Student: The target is the protein TusB, with this sequence: MTAIQTLHILNKSPDHPRATRCLEMVAEEDCLLLIGGGVLLLATDNLPGISRVFALTQDLDARGLANLAGNVSAVDYAEMVSLSVQAQRVISW

The starting binder is a nanobody: QVQLQESGGGLVQPGGSLRLSCAASGFTDDDSIMGWVRQAPGEGREWVSAIRLGDGGTYYADSVKGRFTIARDNVKNTLYLLMDSLKSDDTAVYYCARLPLDVDGDSPAEMYWGQGTQVTVSS

Computed backbone of the complex, before any changes:
């Protein structure tokens, strides 16, 4: 279990301006959690250099993206809640 | 403007019960996770239970399953934690927490924390 400075939760599709700003703000000590339309980022090349990426399993399944989960850590709601209390800071985009 | 206020803590004997309340005000988000995080002296924070407001899904830590129940009163905008069969290991400060998931405003939102309410289980 590695310390998390900031957990960034992104619930915006890749073309939303806030998605771009979120990705710019993810630091090396941070984690990115993709939920809702944010999981569509896994179908793009827009995750450069972000080492700790999580995605909500229900949202991957709803969008037919379960096969892309091999490159990220898929999490359920309990694991999402656990991440949010482990991090020193949580920001929802 | 946004606030979470806990109440209902206290001193109780092992096997006893308590109901914690968390009144929420000032929130405009459509979907959030709300829940209870506890911290004993000298220990890290431990999630206890949570509910997703958008779909009503509930989550419990293994240490409290079968003993604690999370519930929400949408009319009063209040979250409850019903704590039964309390043990000394449940002694902690209990914080209400709210994690916005769907943020419509101009800025990102941070996770919100209440001030905490002390629960002490002692014989």

How does it sit on the target?

Tutor: I number each chain sequentially, without an antibody scheme. The binder's CDR3 runs along a target strand, where Ala109 and Met111 form backbone hydrogen bonds with TusB's Ser92 and Val90. Earlier in that loop, Leu101 rests against the target's Ile35 and Met80. The binder's Ile33, Val37, Trp47, Arg52 and Tyr59 cover a helical surface running from TusB's Tyr77 to Val85. All structures and binding changes here come from a computational model, not from measurement.

Student: In the first round, what does serine in place of the binder's Gly54 do?

Tutor: It ranks about level with the reference, meaning the best design so far, so glycine stays. Neither residue makes a lasting target contact from this CDR2 position. Elsewhere, a backbone hydrogen bond from the binder's Val103 to TusB's Lys12 disappears at no apparent cost.

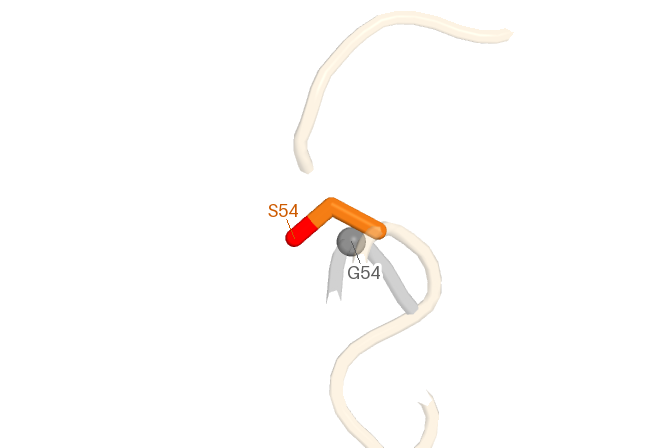
Serine in place of Gly54, with no target residue near enough to draw; close-ups show the old side chain gray, the new one orange and target residues blue. Each close-up shows one of several predicted models, with close polar atoms joined by dashes; a bond that most other predictions lack is treated as absent in the text.

Student: And proline in place of Gly105, in CDR3?

Tutor: That scores below the reference. The backbone still bonds to the target's Arg18, so the contacts don't explain it. Proline may restrict a loop that relies on glycine's flexibility.

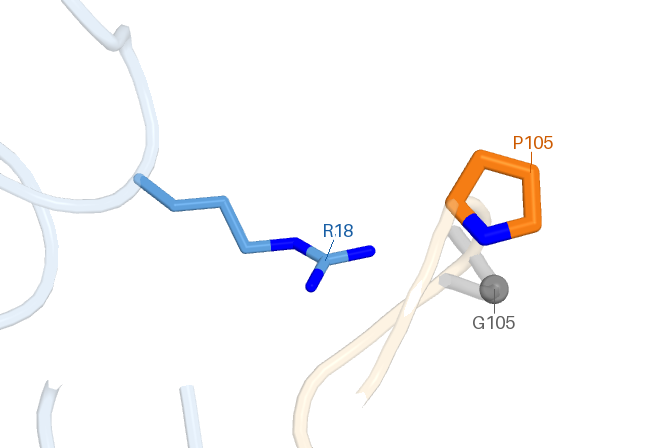
Proline in place of Gly105, beside the target's Arg18.

Student: What about histidine in place of Leu101?

Tutor: The mutation is predicted to be harmful. Histidine still meets TusB's Ile35 and Met80, but this position loses its backbone bond to the target's Asn11, and neighbouring CDR3 contacts rearrange. A polar ring probably suits that greasy patch less well than leucine.

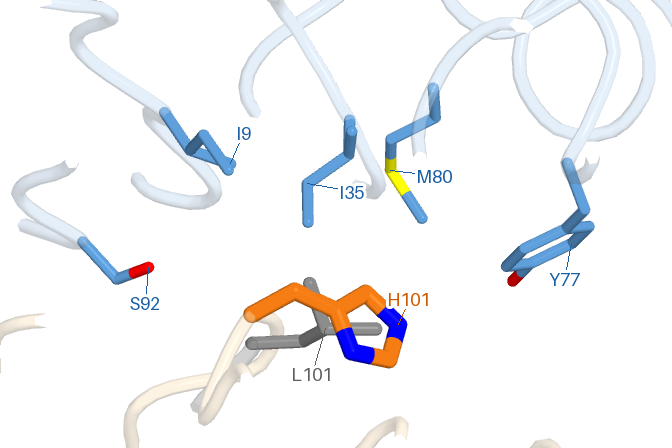
Histidine in place of Leu101, among the target's Ile9, Ile35, Tyr77, Met80 and Ser92.

Student: How does tryptophan in place of Pro108 fare, further along CDR3?

Tutor: It scores about the same, so proline remains. Both lie against TusB's Ile91 and Trp93, and the larger ring finds no new partner.

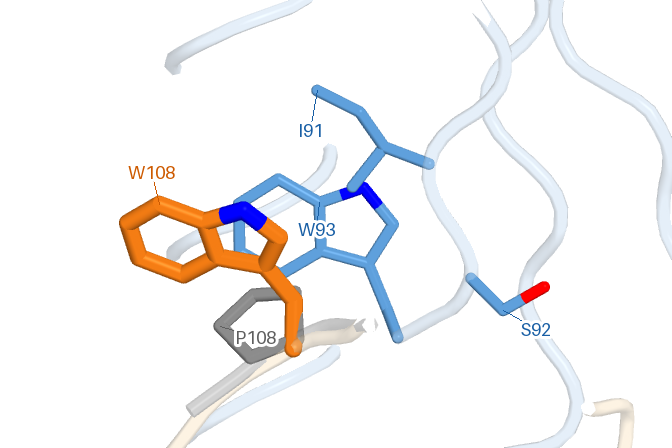
Tryptophan in place of Pro108, with the target's Ile91, Ser92 and Trp93.

Student: What happens with phenylalanine in place of Glu110, in the same loop?

Tutor: The ranking hardly moves, and the reference stands. Glutamate's salt bridge to the target's Arg89 goes, while the ring lies against both that arginine and TusB's Ile91. The binder's Asp102 also gains a hydrogen bond to the target's Asn11. The gains may roughly repay the lost charge pair.

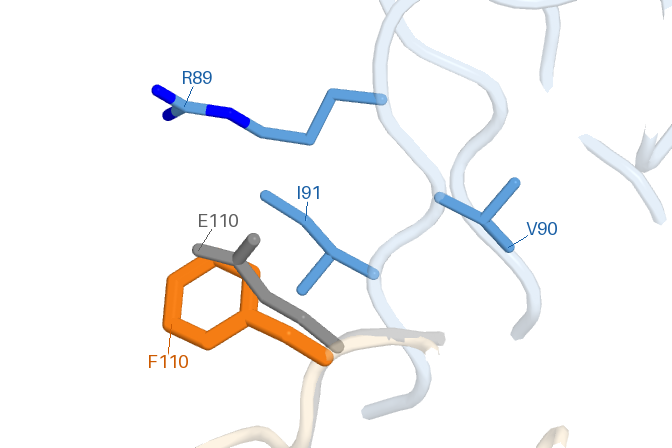
Phenylalanine in place of Glu110, by the target's Arg89, Val90 and Ile91.

Student: Over in CDR2, what about serine in place of Tyr59?

Tutor: It is predicted to be harmless, but brings no gain and isn't kept. Serine touches TusB's Ala78 but no longer reaches Tyr77. The binder's Trp47 now meets that alanine too, which may compensate.

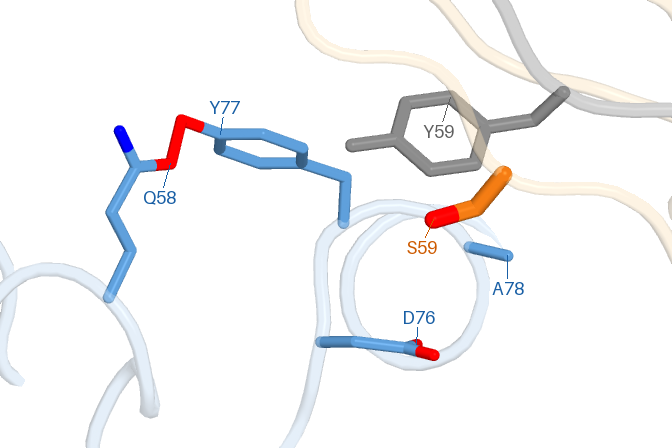
Serine in place of Tyr59, with the target's Gln58, Asp76, Tyr77 and Ala78.

Student: And next door, isoleucine in place of Thr58?

Tutor: That scores on a par with the reference, which stays. Neither side chain engages the target consistently, although the binder's Tyr59 loses touch with TusB's Tyr77.

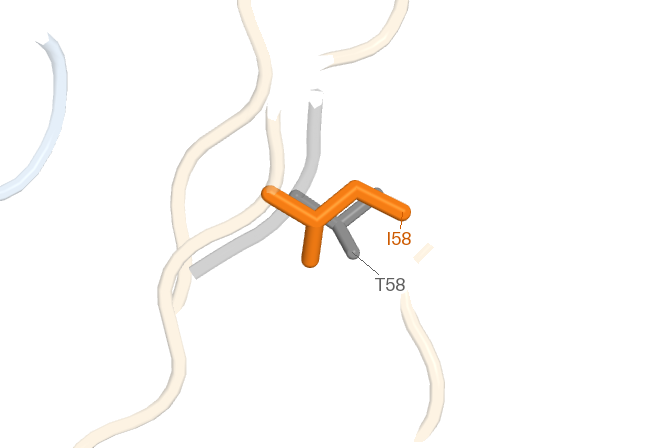
Isoleucine in place of Thr58, with the old binder overlaid on the new pose and no target residue near enough to draw.

Student: What does tryptophan in place of Glu110 do?

Tutor: The modelled interaction gets stronger, and this becomes the reference. The salt bridge goes, as does the contact between the binder's Ile33 and TusB's Met80, but tryptophan spreads across the target's Arg89, Val90 and Ile91. Phenylalanine misses Val90 and only breaks even, so broader coverage of the strand is a plausible reason.

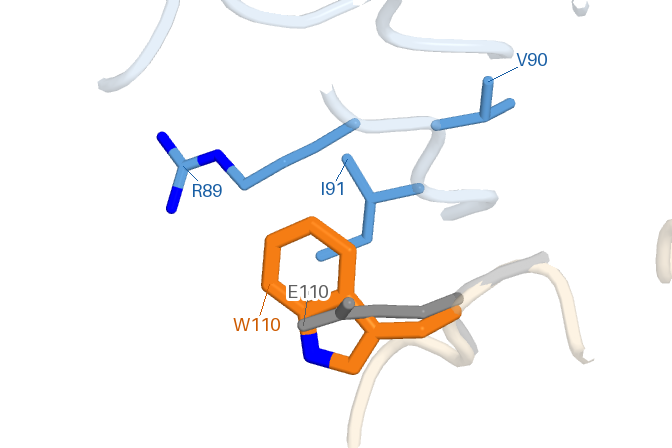
Tryptophan in place of Glu110, by the target's Arg89, Val90 and Ile91.

Student: With Trp110 carried forward, how does valine in place of Ala109 fare?

Tutor: It ranks about the same, so alanine stays. Either residue pairs with the target's Ser92 through backbone atoms, and the extra methyl groups add no contact.

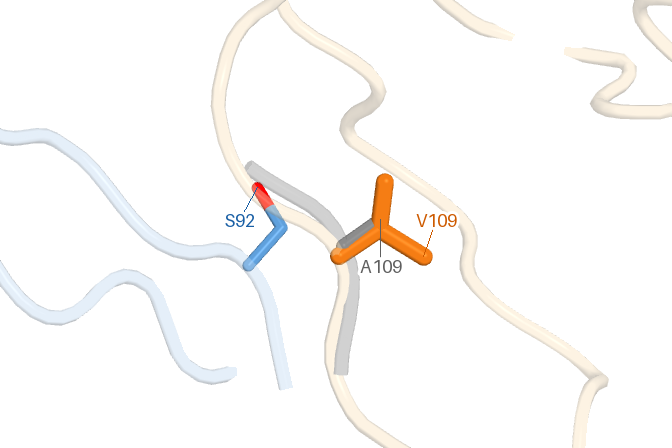
Valine in place of Ala109, beside the target's Ser92.

Student: What about glutamate in place of Ser107, also in CDR3?

Tutor: The modelled interaction is essentially unchanged. Both residues only graze TusB's Arg18, and no salt bridge forms despite glutamate's negative charge.

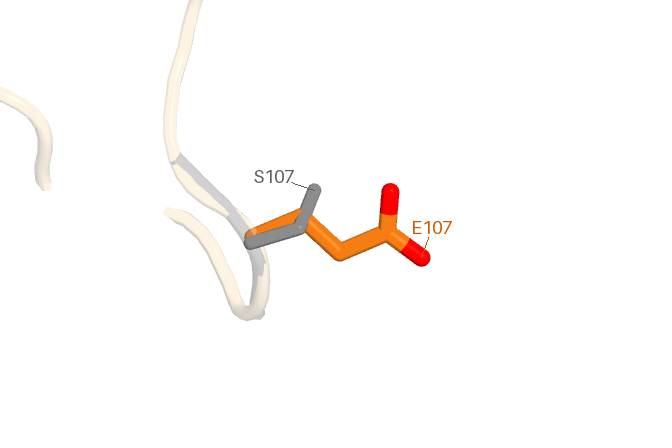
Glutamate in place of Ser107, with no target residue close enough to show.

Student: And glutamine in place of Ser107?

Tutor: It scores level as well, and serine is retained. Glutamine merely brushes the same arginine, suggesting that this position is too peripheral for charge or length to matter much.

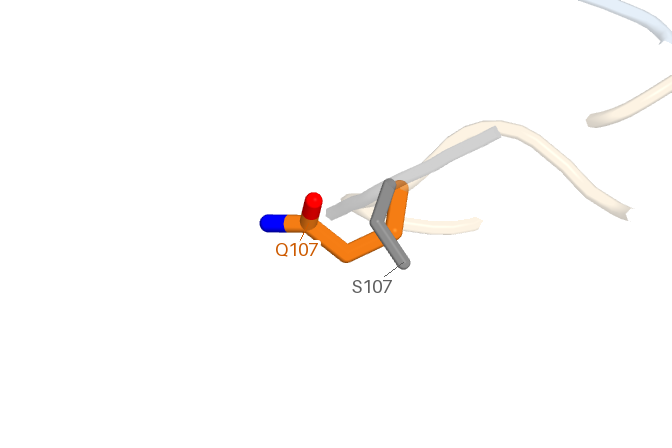
Glutamine in place of Ser107, with no target residue close enough to show.

Student: In CDR1, what comes of methionine in place of Ile33?

Tutor: It scores above the reference and is carried forward. In the Trp110 design, isoleucine meets only TusB's Tyr77, whereas methionine also reaches Met80. A longer, flexible hydrophobic chain seems to fit this helical surface better. The binder's Trp47 shifts too, trading hydrogen bonds with the target's Val81 and Ser84 for packing against Ala78 and Ser82, so the benefit may not be purely local.

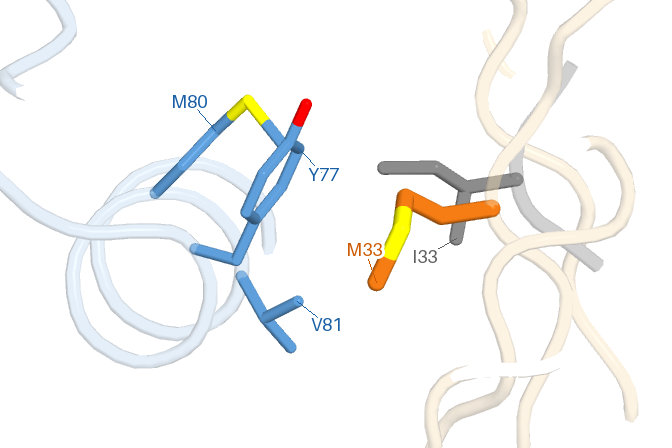
Methionine in place of Ile33, with the target's Tyr77, Met80 and Val81.

Student: On the design with Met33 and Trp110, what does isoleucine in place of Gly105 do?

Tutor: It ranks far worse. The backbone bond to TusB's Arg18 survives, but the binder's Trp110 loses the target's Val90, and framework residue Arg45 loses its hydrogen bond to the target's Ala87. Taken with proline, this suggests the loop needs glycine's small size or backbone freedom.

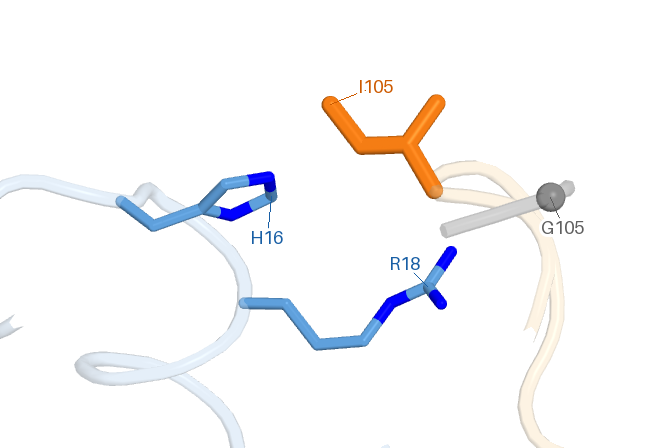
Isoleucine in place of Gly105, near the target's His16 and Arg18, with the old binder overlaid on the new pose.

Student: How about asparagine in place of Tyr59?

Tutor: The modelled interaction gets much weaker. Asparagine touches TusB's Ala78 instead of Tyr77, and the binder's Arg45 loses its bonds to the target backbone at Val85 and Ala87. Serine also gives up Tyr77, without penalty on an earlier reference, so lost aromatic packing can't be the whole explanation. The changed background or the lost framework bonds may matter.

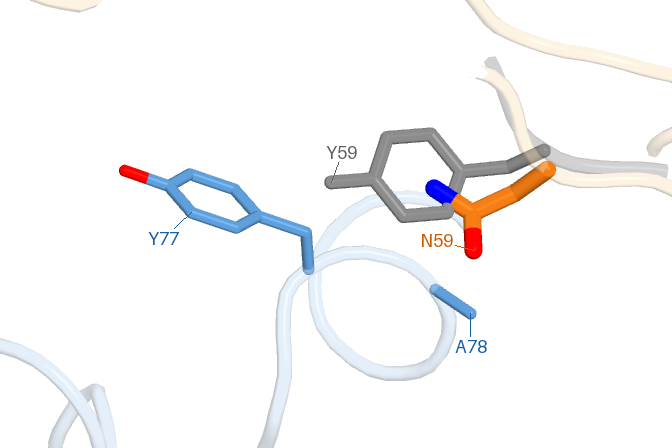
Asparagine in place of Tyr59, by the target's Tyr77 and Ala78.

Student: What happens with isoleucine in place of Leu101?

Tutor: That scores below the reference. Leucine nestles against TusB's Ile35 and Met80, while isoleucine only skims them, and the binder's Val103 loses its backbone bond to the target's Arg18. With histidine also falling short, the site appears to select for leucine's shape as well as its hydrophobicity.

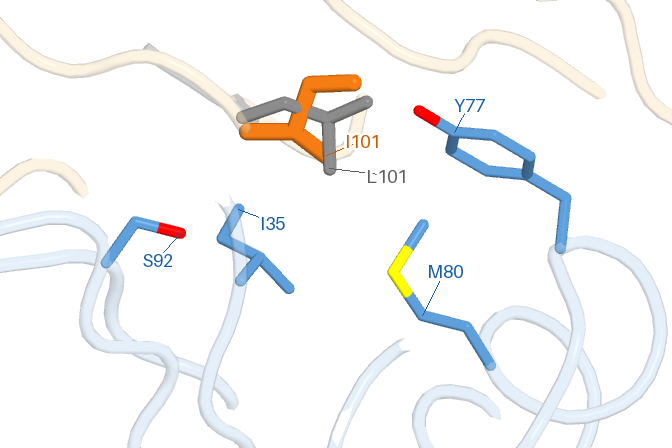
Isoleucine in place of Leu101, among the target's Ile35, Tyr77, Met80 and Ser92.

Student: And valine in place of Ala109, on the present reference?

Tutor: In this round it is predicted to be helpful, and it joins the reference. The backbone pairing with TusB's Ser92 persists. The binder's Leu101 gains a backbone bond to the target's Asn11, while its Leu99 leaves the target's Val90. Only Met33 distinguishes this background from the one where valine is neutral, so the effect may depend on context. Valine's preference for extended backbones could contribute, but the contacts don't settle it.

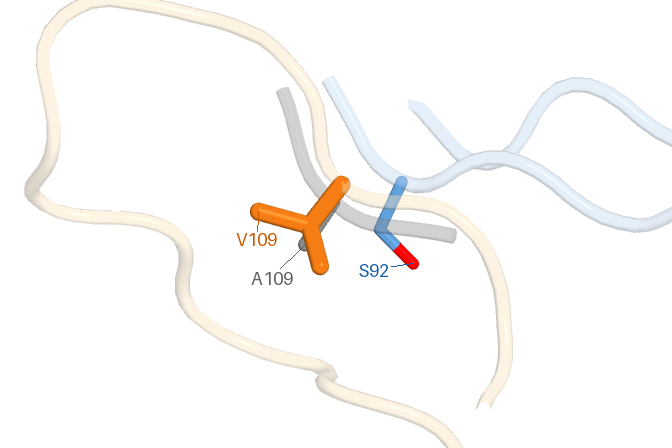
Valine in place of Ala109, beside the target's Ser92.

Student: With Val109 included, what about tyrosine in place of Pro108?

Tutor: It scores far below the reference. Tyrosine still lies against TusB's Ile91 and Trp93, but the binder's Asp106 loses its backbone bond to the target's Arg18, and its Trp110 comes off the target's Val90. Tryptophan is tolerated here in the starting design, so bulk alone is an unlikely cause. Perhaps the loop depends more on proline once its neighbours change.

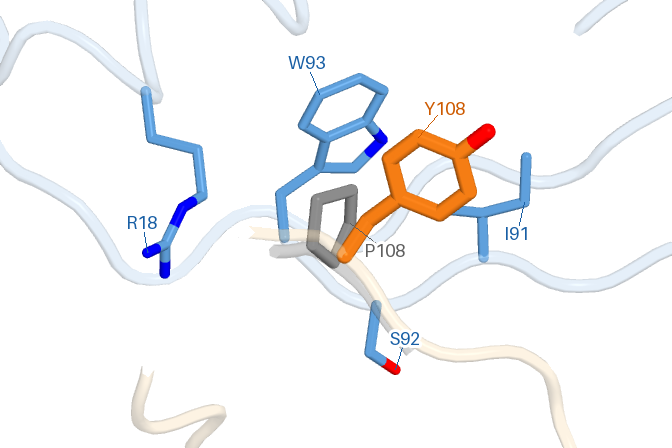
Tyrosine in place of Pro108, with the target's Arg18, Ile91, Ser92 and Trp93.

Student: Which design ranks best overall?

Tutor: The one with methionine in place of Ile33, valine in place of Ala109 and tryptophan in place of Glu110. It ranks far better than the start, and its interface is predicted with confidence.

Its sequence is: QVQLQESGGGLVQPGGSLRLSCAASGFTDDDSMMGWVRQAPGEGREWVSAIRLGDGGTYYADSVKGRFTIARDNVKNTLYLLMDSLKSDDTAVYYCARLPLDVDGDSPVWMYWGQGTQVTVSS

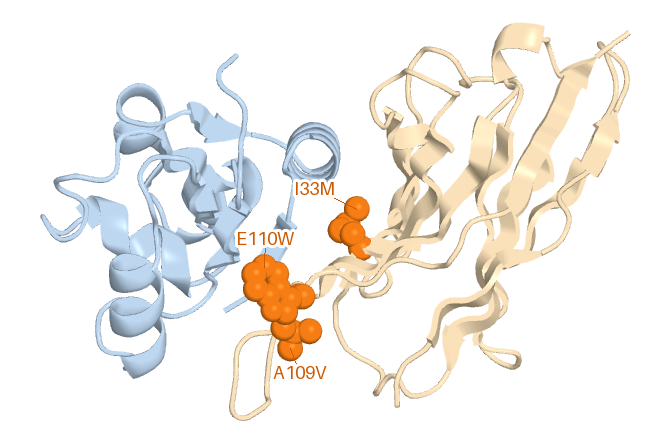
The whole final complex, with TusB pale blue, the binder pale orange and the side chains that differ from the start as orange spheres.

Student: So what does this target want from a binder?

Tutor: The predictions favor a CDR3 whose backbone pairs with TusB's strand through binder positions 109 and 111, with a broad aromatic side chain at 110 and, alongside Met33, valine at 109. They favor leucine at 101 against the target's Ile35 and Met80, and flexible glycine at 105 by its Arg18. Over the helical surface, they favor a long hydrophobic chain at binder position 33, accompanied by Val37, Arg45, Trp47, Arg52 and Tyr59.

In the binder, they argue against proline or isoleucine at 105, histidine or isoleucine at 101 and, at least in the later designs, asparagine at 59 or tyrosine at 108. The mutations at 54, 58 and 107, which scarcely reach the target, make little predicted difference.